Worked Problems in Binder Design Against a UspA Domain-Containing Protein

The target is a UspA domain-containing protein from Archaea.

Target sequence: MYKKILIATDGSEHSEEAVRHGLTLAKRSSASVTALYVVEVTHPSRSIASPTSLLLKEQIEEHRELGKEIVEKVVQKGKEMGVDVEPVVAEGHPANEIIEHAKDHDLVVMGTLGRSGFSHLLVGSVAERVVRHAPIPVLVVRFKEHG

Starting binder sequence: MEEEFDFDVEFDDDDSKFKSSDKIFILKISDKLRLIIGEKNGKRIIALADLDGNLLPKKRYKLTKEQLEPHKEIFEVLSE

The two are predicted to dock like this:
Amino acid sequence: MYKKILIATDGSEHSEEAVRHGLTLAKRSSASVTALYVVEVTHPSRSIASPTSLLLKEQIEEHRELGKEIVEKVVQKGKEMGVDVEPVVAEGHPANEIIEHAKDHDLVVMGTLGRSGFSHLLVGSVAERVVRHAPIPVLVVRFKEHG
Amino acid sequence: MEEEFDFDVEFDDDDSKFKSSDKIFILKISDKLRLIIGEKNGKRIIALADLDGNLLPKKRYKLTKEQLEPHKEIFEVLSE
């Protein structure tokens, strides 16, 4: 029985299915939820403030604000269902941040954009890394592209 | 491990059925195994795969109750 569920979302349509299934599971299990959005931060340069660095910083801040909106929507959906959701916005490498946050949880729930071929069990590179390396079980909800 | 599993579940290793599925769920159930669940028109199909995503022949694997029981509620959520 799960007590703490980590739901990772990027606000896309495919991650919305993962959010819905994760909240439903949390309701049935009487689990609390952490809704996690990761602002992807690449390490493009070690150089000091340049025009490129300033544009990257603006993009990161923009995504941080978007992430806050996304996880707050999950909080509101959880409130409607009686599920306690803590919103979290982190910065870093998406898979690594999900894996790190997973250490304090019982289950990770995340979505991925499916491809047409099943023979690869296609999950995105983030989901694949999380499934491979997370210290707890991972539920990946695959959205069928042309569905 | 001839453990009983109280789910109405069809095990299958035919990837063409998963390609036609409307929803695909991938659940890591151990360090070596993934449970893959496809759903189309209310029918659920289940396969086992290794961590690289290669389907494993269903007749060669026995799942323990300890591996599957903690996740049985996922099957209820998937049917919604």
């Amino acid at each position: 029985m799960y007590k703490k569920i980590l739901i990772a979302t990027d606000g896309s349509e495919h991650s919305e299915e993962a959010v819905r299934h994760g909240l439903t599971l949390a309701k049935r299990s009487s689990a609390s939820v952490t809704a996690l959005y990761v602002v992807e931060v690449t390490h493009p340069s070690r150089s000091i403030a340049s025009p490129t660095s300033l544009l990257l910083k603006e993009q990161i801040e923009e995504h941080r604000e978007l992430g806050k909106e996304i996880v707050e929507k999950v909080v509101q959906k959880g409130k409607e269902m009686g599920v306690d959701v803590e919103p979290v916005v982190a910065e870093g490498h998406p898979a690594n941040e999900i894996i790190e946050h997973a250490k304090d949880h019982d289950l990770v729930v995340m979505g991925t954009l499916g491809r047409s071929g099943f023979s690869h069990l296609l999950v995105g590179s983030v989901a694949e890394r999380v499934v491979r390396h997370a210290p707890i079980p991972v539920l990946v909800v695959r959205f069928k592209e042309h569905g | 491990m001839e453990e009983e599993f109280d789910f109405d579940v069809e095990f299958d290793d035919d990837d063409s059925k998963f390609k036609s599925s409307d929803k695909i769920f991938i659940l890591k159930i151990s360090d070596k195994l993934r449970l893959i669940i496809g759903e189309k028109n209310g029918k659920r199909i289940i396969a086992l795969a290794d961590l690289d995503g290669n389907l494993l022949p269903k007749k060669r694997y026995k799942l323990t109750k300890e591996q599957l029981e903690p996740h049985k509620e996922i099957f209820e959520v998937l049917s919604e």

Every structure and every outcome below is a computed prediction; none has been tested at the bench.

1. The starting design is the first baseline. In its first helix, the binder's Lys19 lies near the target's Ser116, Gly117 and Lys144, with only slight contact. What happens if a shorter, uncharged polar residue takes its place, Lys19Asn? Predicted binding is essentially unchanged, so the baseline stays. Asn19 does form new contacts: its side chain hydrogen-bonds to the backbone of the target's Phe118, and its own backbone hydrogen-bonds to Lys144. Lys19 was doing little here, and the added polar contacts bring no predicted gain.

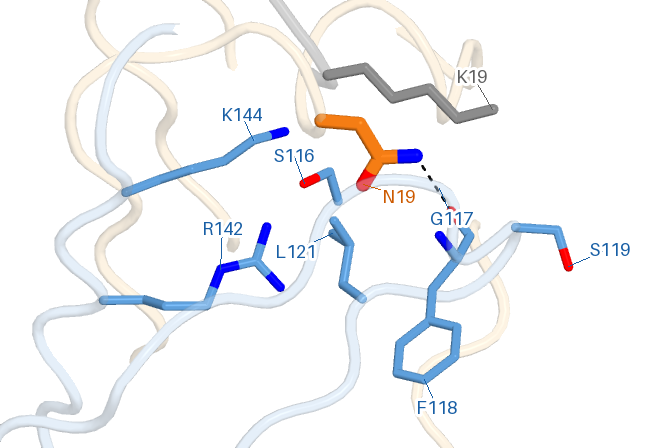
Close-up of Lys19Asn, with the old side chain in gray, the new one in orange and target residues including Ser116, Phe118 and Lys144 in blue. Only one of the repeated predictions is pictured each time, with dashes for its possible hydrogen bonds; the description keeps to bonds found in a majority of the models.

2. Does a longer amide at the same position do any better, as in Lys19Gln? This candidate ranks level with the baseline, which is kept. Gln19 exchanges the loose contacts of Lys19 for a hydrogen bond to the target's His120. Asn and Gln find different partners, yet neither moves the prediction, which suggests that this edge of the interface tolerates several polar side chains.

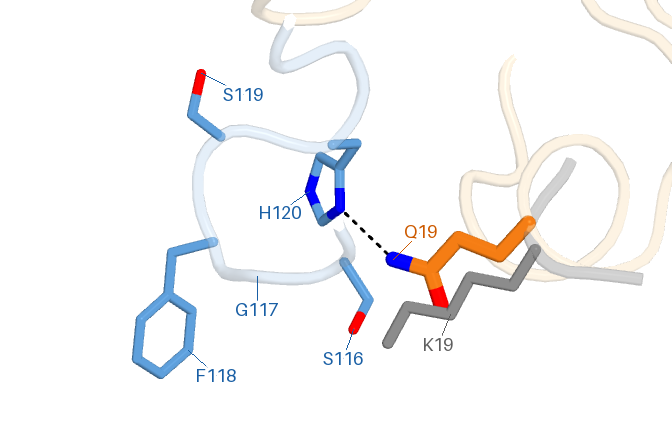
Close-up of Lys19Gln, with target residues including Ser116, Phe118 and His120.

3. Consider four swaps made together: Phe18Leu and Lys19Ala in the first helix, Ser21Lys in the loop after it, and Phe25Tyr in the second strand. Does the combination help? It ranks worse, and the baseline stands. Before the swaps, Phe25 sits against the target's His21, Leu139 and Val141, while the other three residues make only light contact. The new side chains are not placed reliably, so their contacts cannot be read. One possible cause is the hydroxyl that Tyr brings to a largely apolar patch, but nothing here separates its effect from the other three.

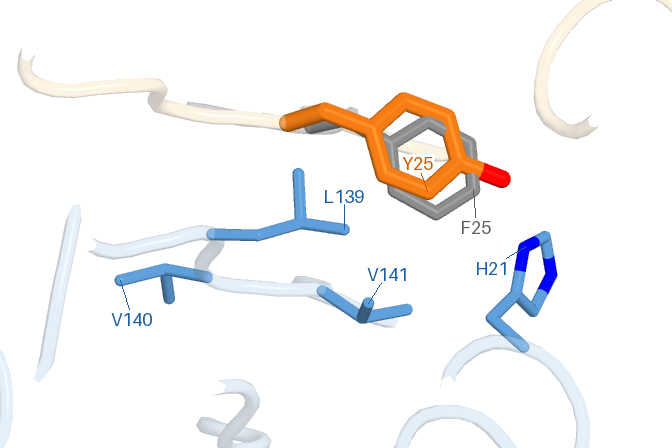
Close-up of Phe25Tyr, with the target's His21, Leu139, Val140 and Val141.

4. Glu73, in the binder's third helix, rests against the target's Met1. Is that contact worth keeping, or can the side chain be cut back with Glu73Ala? Predicted binding is unchanged, and the baseline is retained. Ala73 loses the contact with Met1 and only grazes Leu25 and Ser29. The likely reading is that the Glu side chain contributes little at this spot, since removing most of it costs nothing in the prediction.

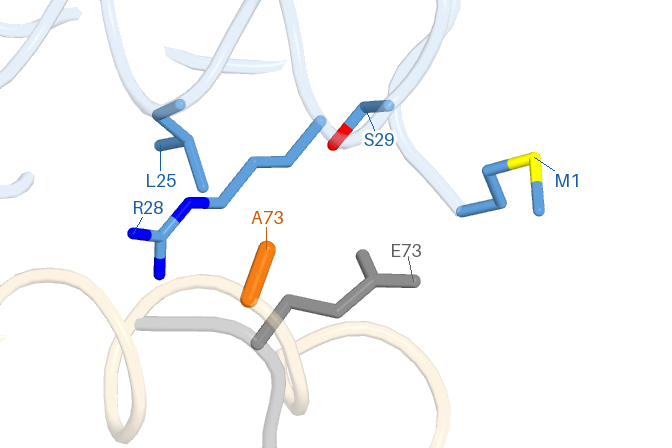
Close-up of Glu73Ala, with the target's Met1, Leu25, Arg28 and Ser29.

5. Ile26 lies in the binder's second strand, where its backbone pairs with that of the target's Val140. Can an acidic side chain be accepted there, as in Ile26Glu? The candidate is predicted to bind about as well as the baseline, which remains in place. The backbone pairing with Val140 survives, and Glu26 adds a salt bridge with the target's Arg142, a sensible match of opposite charges. Elsewhere, the binder's Val77 loses its contact with His21. That loss may offset the new salt bridge, though the contacts cannot prove it.

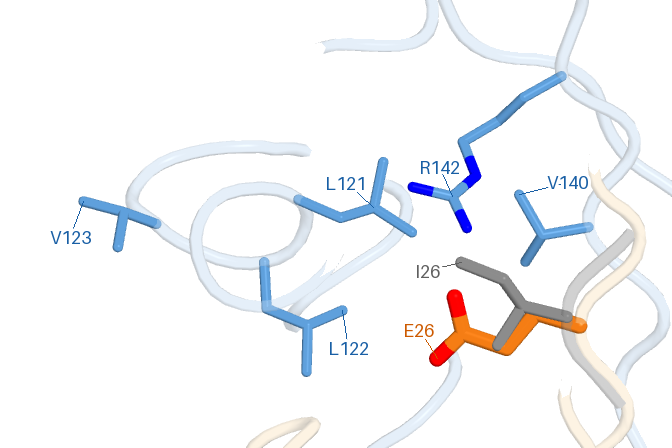
Close-up of Ile26Glu, with target residues including Leu121, Val123, Val140 and Arg142.

6. At the end of the first helix, the backbone of the binder's Ser20 hydrogen-bonds to the target's Lys144. What does a larger polar side chain do here, as in Ser20Gln? The ranking does not shift, and the baseline carries on. The hydrogen bond disappears, leaving Gln20 in faint contact with Lys144, and the binder's Leu27 no longer presses against Leu139. Two contacts are lost without a predicted penalty, so the contacts alone do not explain this result.

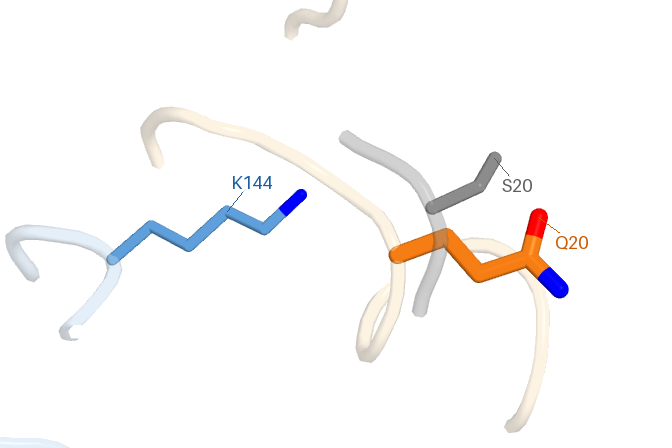
Close-up of Ser20Gln, with the target's Lys144.

7. Lys28, in the second strand, reaches the target's short helix and the loop beyond it. Its side chain hydrogen-bonds to the backbone of Val131 and Ala134 and lies along Val131, while its own backbone pairs with Val138. Would an aromatic ring serve as well, in Lys28Phe? No: the candidate ranks worse, and the baseline is unchanged. The pose of Phe28 is too uncertain for its contacts to be described. A plausible reason for the drop is that Phe has no polar group with which to replace the side-chain hydrogen bonds of Lys.

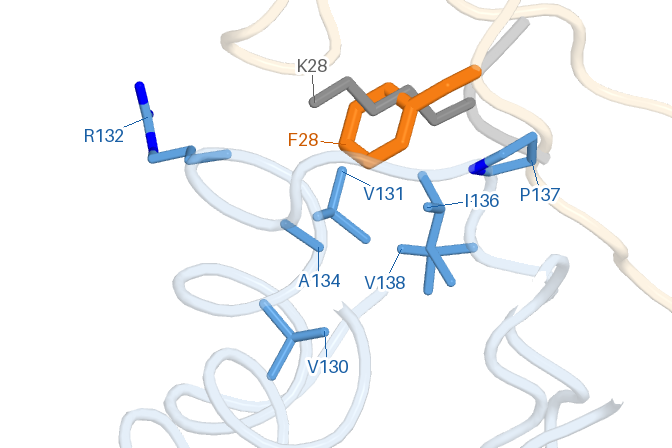
Close-up of Lys28Phe, with target residues including Val131, Arg132, Ala134 and Val138.

8. Ser21 sits in the loop between the first helix and the second strand, just grazing the target's Lys144. What if this small polar residue becomes a larger apolar one, Ser21Leu? Predicted binding is improved, and Leu21 is carried forward in the new baseline. Curiously, Leu21 itself makes no lasting contact with the target. The visible change is nearby, where the binder's Lys23 now lies against Val141. The contacts do not show how Leu21 produces the gain, so its cause stays open.

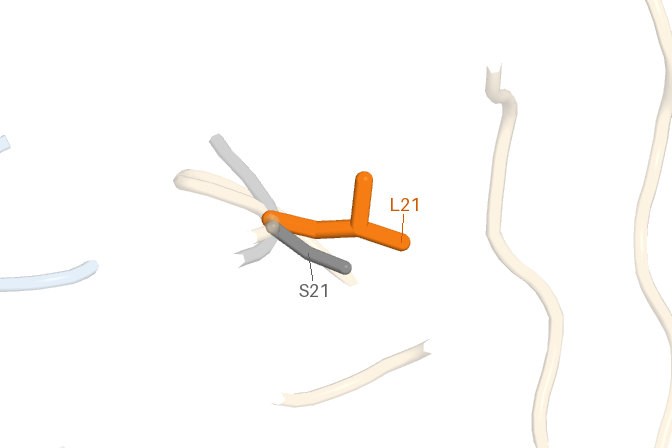
Close-up of Ser21Leu, with no target residue near enough to be drawn.

9. With Leu21 in place, turn to Glu76 in the third helix, which forms a salt bridge with the target's Arg28. Does the charge still do its work on a shorter side chain, Glu76Asp? The candidate ranks about the same, so the baseline holds. Asp76 keeps the negative charge but only brushes Arg28, and the salt bridge is gone. Meanwhile, the binder's Asp15 and Asn54 both gain hydrogen bonds to His120. These new contacts may compensate for the lost one, which would fit the flat result.

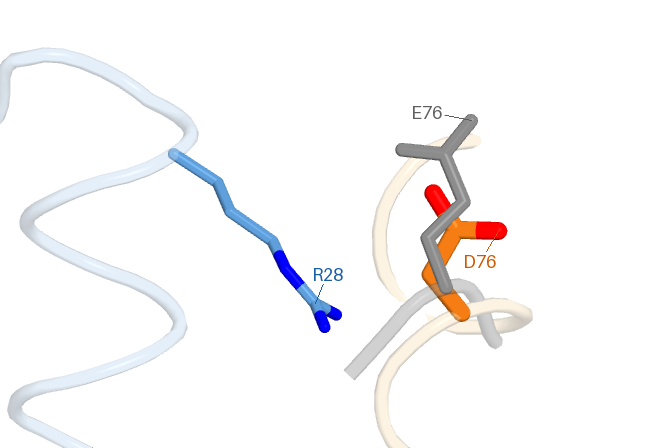
Close-up of Glu76Asp, with the target's Arg28.

10. Return to position 28, now in the Leu21 baseline, where Lys28 is modelled in only light contact with the target's Ala134. Can a flexible, uncharged side chain stand in for it, Lys28Met? Predicted binding is sharply reduced, and the baseline stays. Met28 finds no stable partner on the target, and Lys23 loses its contact with Val141. Like Phe, Met cannot supply the polar end of Lys, which may be part of the reason. Still, the slight contact seen beforehand does not account for so large a fall.

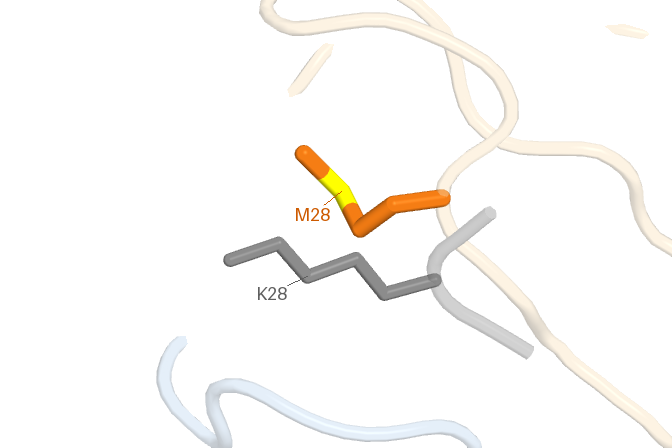
Close-up of Lys28Met, with the old binder laid onto the new pose and no target residue near enough to be drawn.

11. Lys23 begins the second strand, with its side chain against the target's Val141. What if its charge is reversed, Lys23Glu? The candidate ranks far below the baseline, which is kept. The contact with Val141 is lost, and Glu23 ends up close to the target's Glu17. Two negative charges side by side repel, and this is the likeliest reason for the large predicted loss.

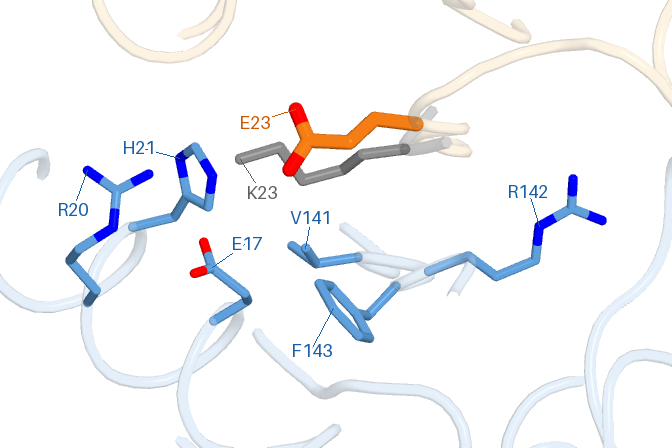
Close-up of Lys23Glu, with target residues including Glu17, Arg20, His21 and Val141.

12. Now take four swaps at once: Leu21Phe, Lys28Arg, Glu73Asp and Ile74Met. Do larger side chains at three positions and a shorter acid at the fourth improve the fit? The combination is predicted to bind more weakly, and the baseline survives. Some contacts do appear: the backbone of Phe21 hydrogen-bonds to Arg142, the side chain of Arg28 hydrogen-bonds to the backbone of Arg132, and Met74 reaches Tyr2, Leu25 and Leu107. On the other side, Ile74's contact with Leu139 is gone, as is that of Lys23 with Val141. No single swap can be blamed.

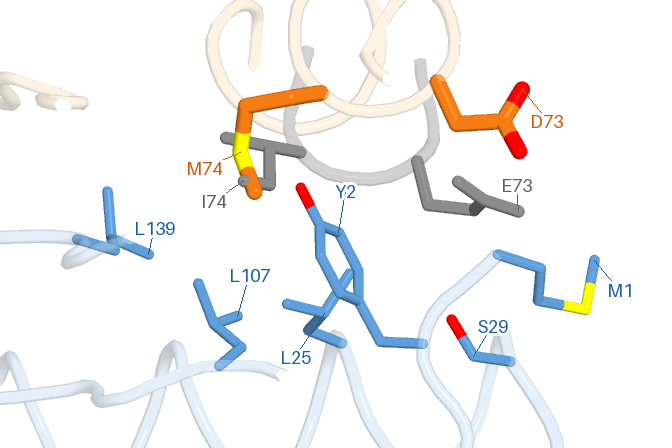
Close-up of Ile74Met and Glu73Asp, with target residues including Met1, Tyr2, Leu25, Leu107 and Leu139.

13. Another set of four follows: Asp15Ile in the first helix, Asp22Gly in the loop, and Glu73Asp with Ile74Val in the third helix. How does this one fare? It ranks better, and all four swaps enter the new baseline. Ile15 settles against the target's Leu121, where Asp15 had only light contact, and an apolar pair of this kind is a reasonable match. Gly22 pairs backbone to backbone with Lys144, Asp73 hydrogen-bonds to Ser29, and Val74 keeps Tyr2 and Leu139 while adding Leu25. Lys28 also gains contact with Val138. The credit belongs to the set, since no swap is tested alone here.

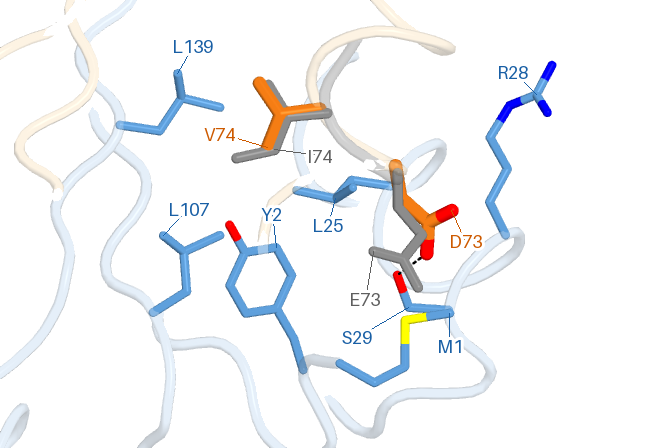
Close-up of Ile74Val and Glu73Asp, with target residues including Tyr2, Leu25, Ser29 and Leu139.

14. Is the new hydrogen bond from Asp73 to the target's Ser29 important in its own right? Asp73Ala removes it. Predicted binding is unchanged, and the baseline keeps its Asp. Ala73 has only faint contact with Leu25 and Ser29. As with Glu73Ala earlier, trimming this position costs nothing, so the hydrogen bond to Ser29 is probably not what carried the previous set.

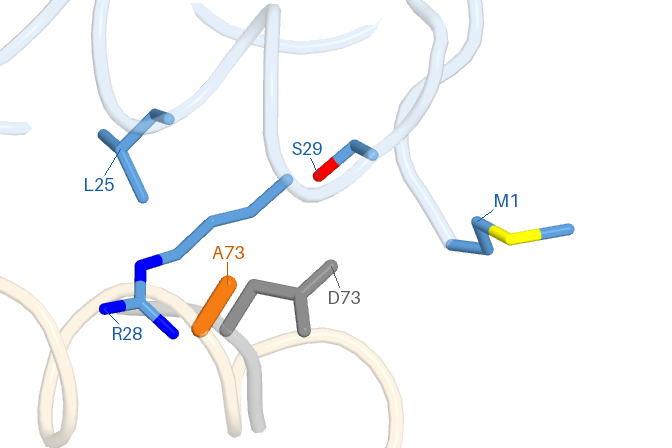
Close-up of Asp73Ala, with the target's Met1, Leu25, Arg28 and Ser29.

15. Further along the third helix, Val77 lies against the target's Thr24 and Leu25. Does a slightly larger apolar side chain fill this site better, Val77Ile? The candidate is predicted to bind more tightly, and Ile77 joins the baseline. It now touches His21, Leu25 and Arg28, giving up Thr24. The backbone of the binder's Leu51 gains a hydrogen bond to Arg132, while Asp73 loses the one to Ser29. The extra bulk of Ile probably makes better use of this largely apolar groove.

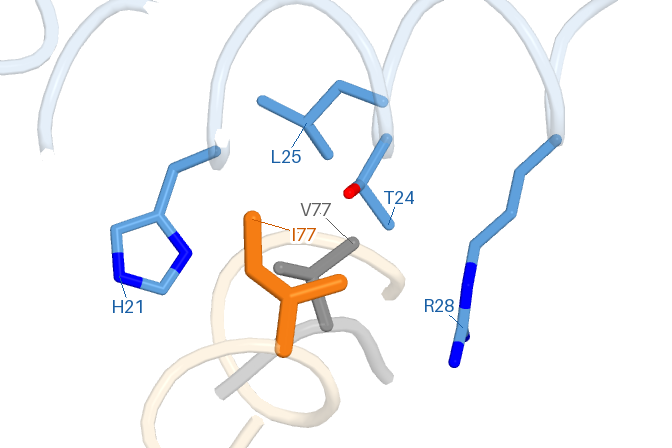
Close-up of Val77Ile, with the target's His21, Thr24, Leu25 and Arg28.

16. In this baseline Lys23 is busy: it forms a salt bridge with the target's Glu17, hydrogen-bonds to His21 and lies against Val141, despite having Arg20 close by. What does a rigid, uncharged residue do in its place, Lys23Pro? Predicted binding falls steeply, and the baseline stands. Pro23 touches Phe143 instead, and the salt bridge is gone. Nearby, Leu21 and Gly22 lose their backbone hydrogen bonds to Arg142 and Lys144, and Lys19 loses Leu122. The missing positive charge is a likely contributor, as it is for Lys23Glu.

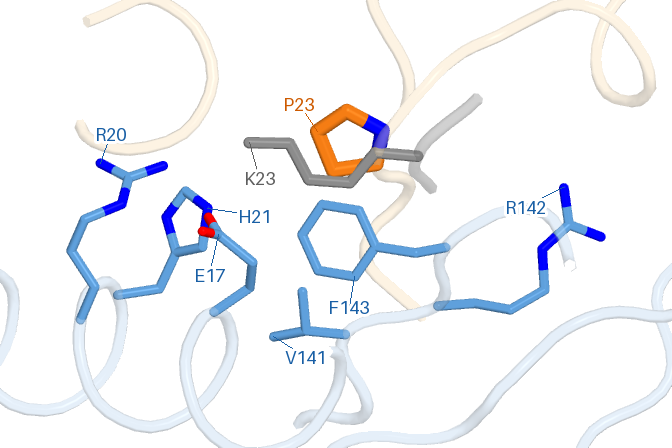
Close-up of Lys23Pro, with target residues including Glu17, His21, Val141 and Phe143.

The best design is therefore the baseline that includes Val77Ile. It carries Asp15Ile, Ser21Leu, Asp22Gly, Glu73Asp, Ile74Val and Val77Ile, and it ranks far better than the starting design.

Final binder sequence: MEEEFDFDVEFDDDISKFKSLGKIFILKISDKLRLIIGEKNGKRIIALADLDGNLLPKKRYKLTKEQLEPHKDVFEILSE

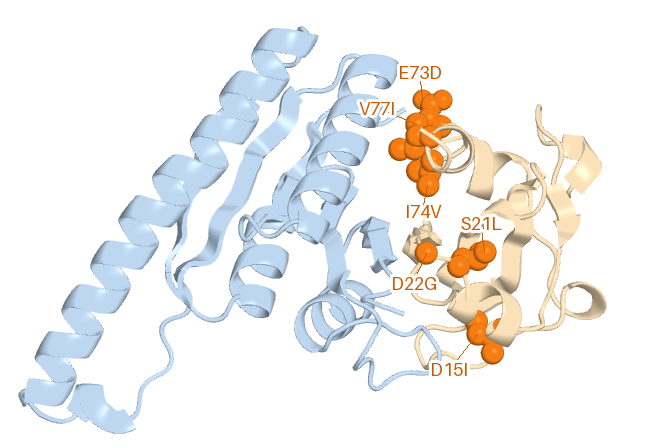
The whole final complex, with the target in pale blue, the binder in pale orange and the side chains that differ from the start as orange spheres.

What, then, does this target want from a binder? The predictions favor a second strand that pairs with the target's edge strand at Val138, Val140 and Arg142, with a third helix lying over His21, Leu25 and Arg28.

Position 23 calls for Lys, whose positive charge suits Glu17; both Glu and Pro are predicted to be very costly. Position 28 also favors Lys, whose side chain can reach backbone groups around Val131 and Ala134. Phe and Met there rank worse, while Arg appears only in a losing combination and is not judged alone. Position 77 prefers Ile to Val, facing the apolar side of the target's helix. At position 21, Leu outranks Ser, though the contacts do not say why; Lys and Phe appear there only in losing combinations.

Position 25 keeps its Phe against His21, Leu139 and Val141, but Tyr is tried only alongside other swaps, so the case for Phe is tentative. Ile15, Gly22 and Val74 arrive together and are best treated as a favorable set.

Other positions are more forgiving. Asn or Gln at 19, Gln at 20, Glu at 26, Ala at 73 and Asp at 76 all leave the prediction about where it was, each in the baseline of its moment. The main things to avoid are a negative charge beside Glu17, a proline at the start of the pairing strand, and the replacement of Lys28 by an apolar side chain. A new hydrogen bond is no guarantee of a better prediction: several appear in these candidates without any gain.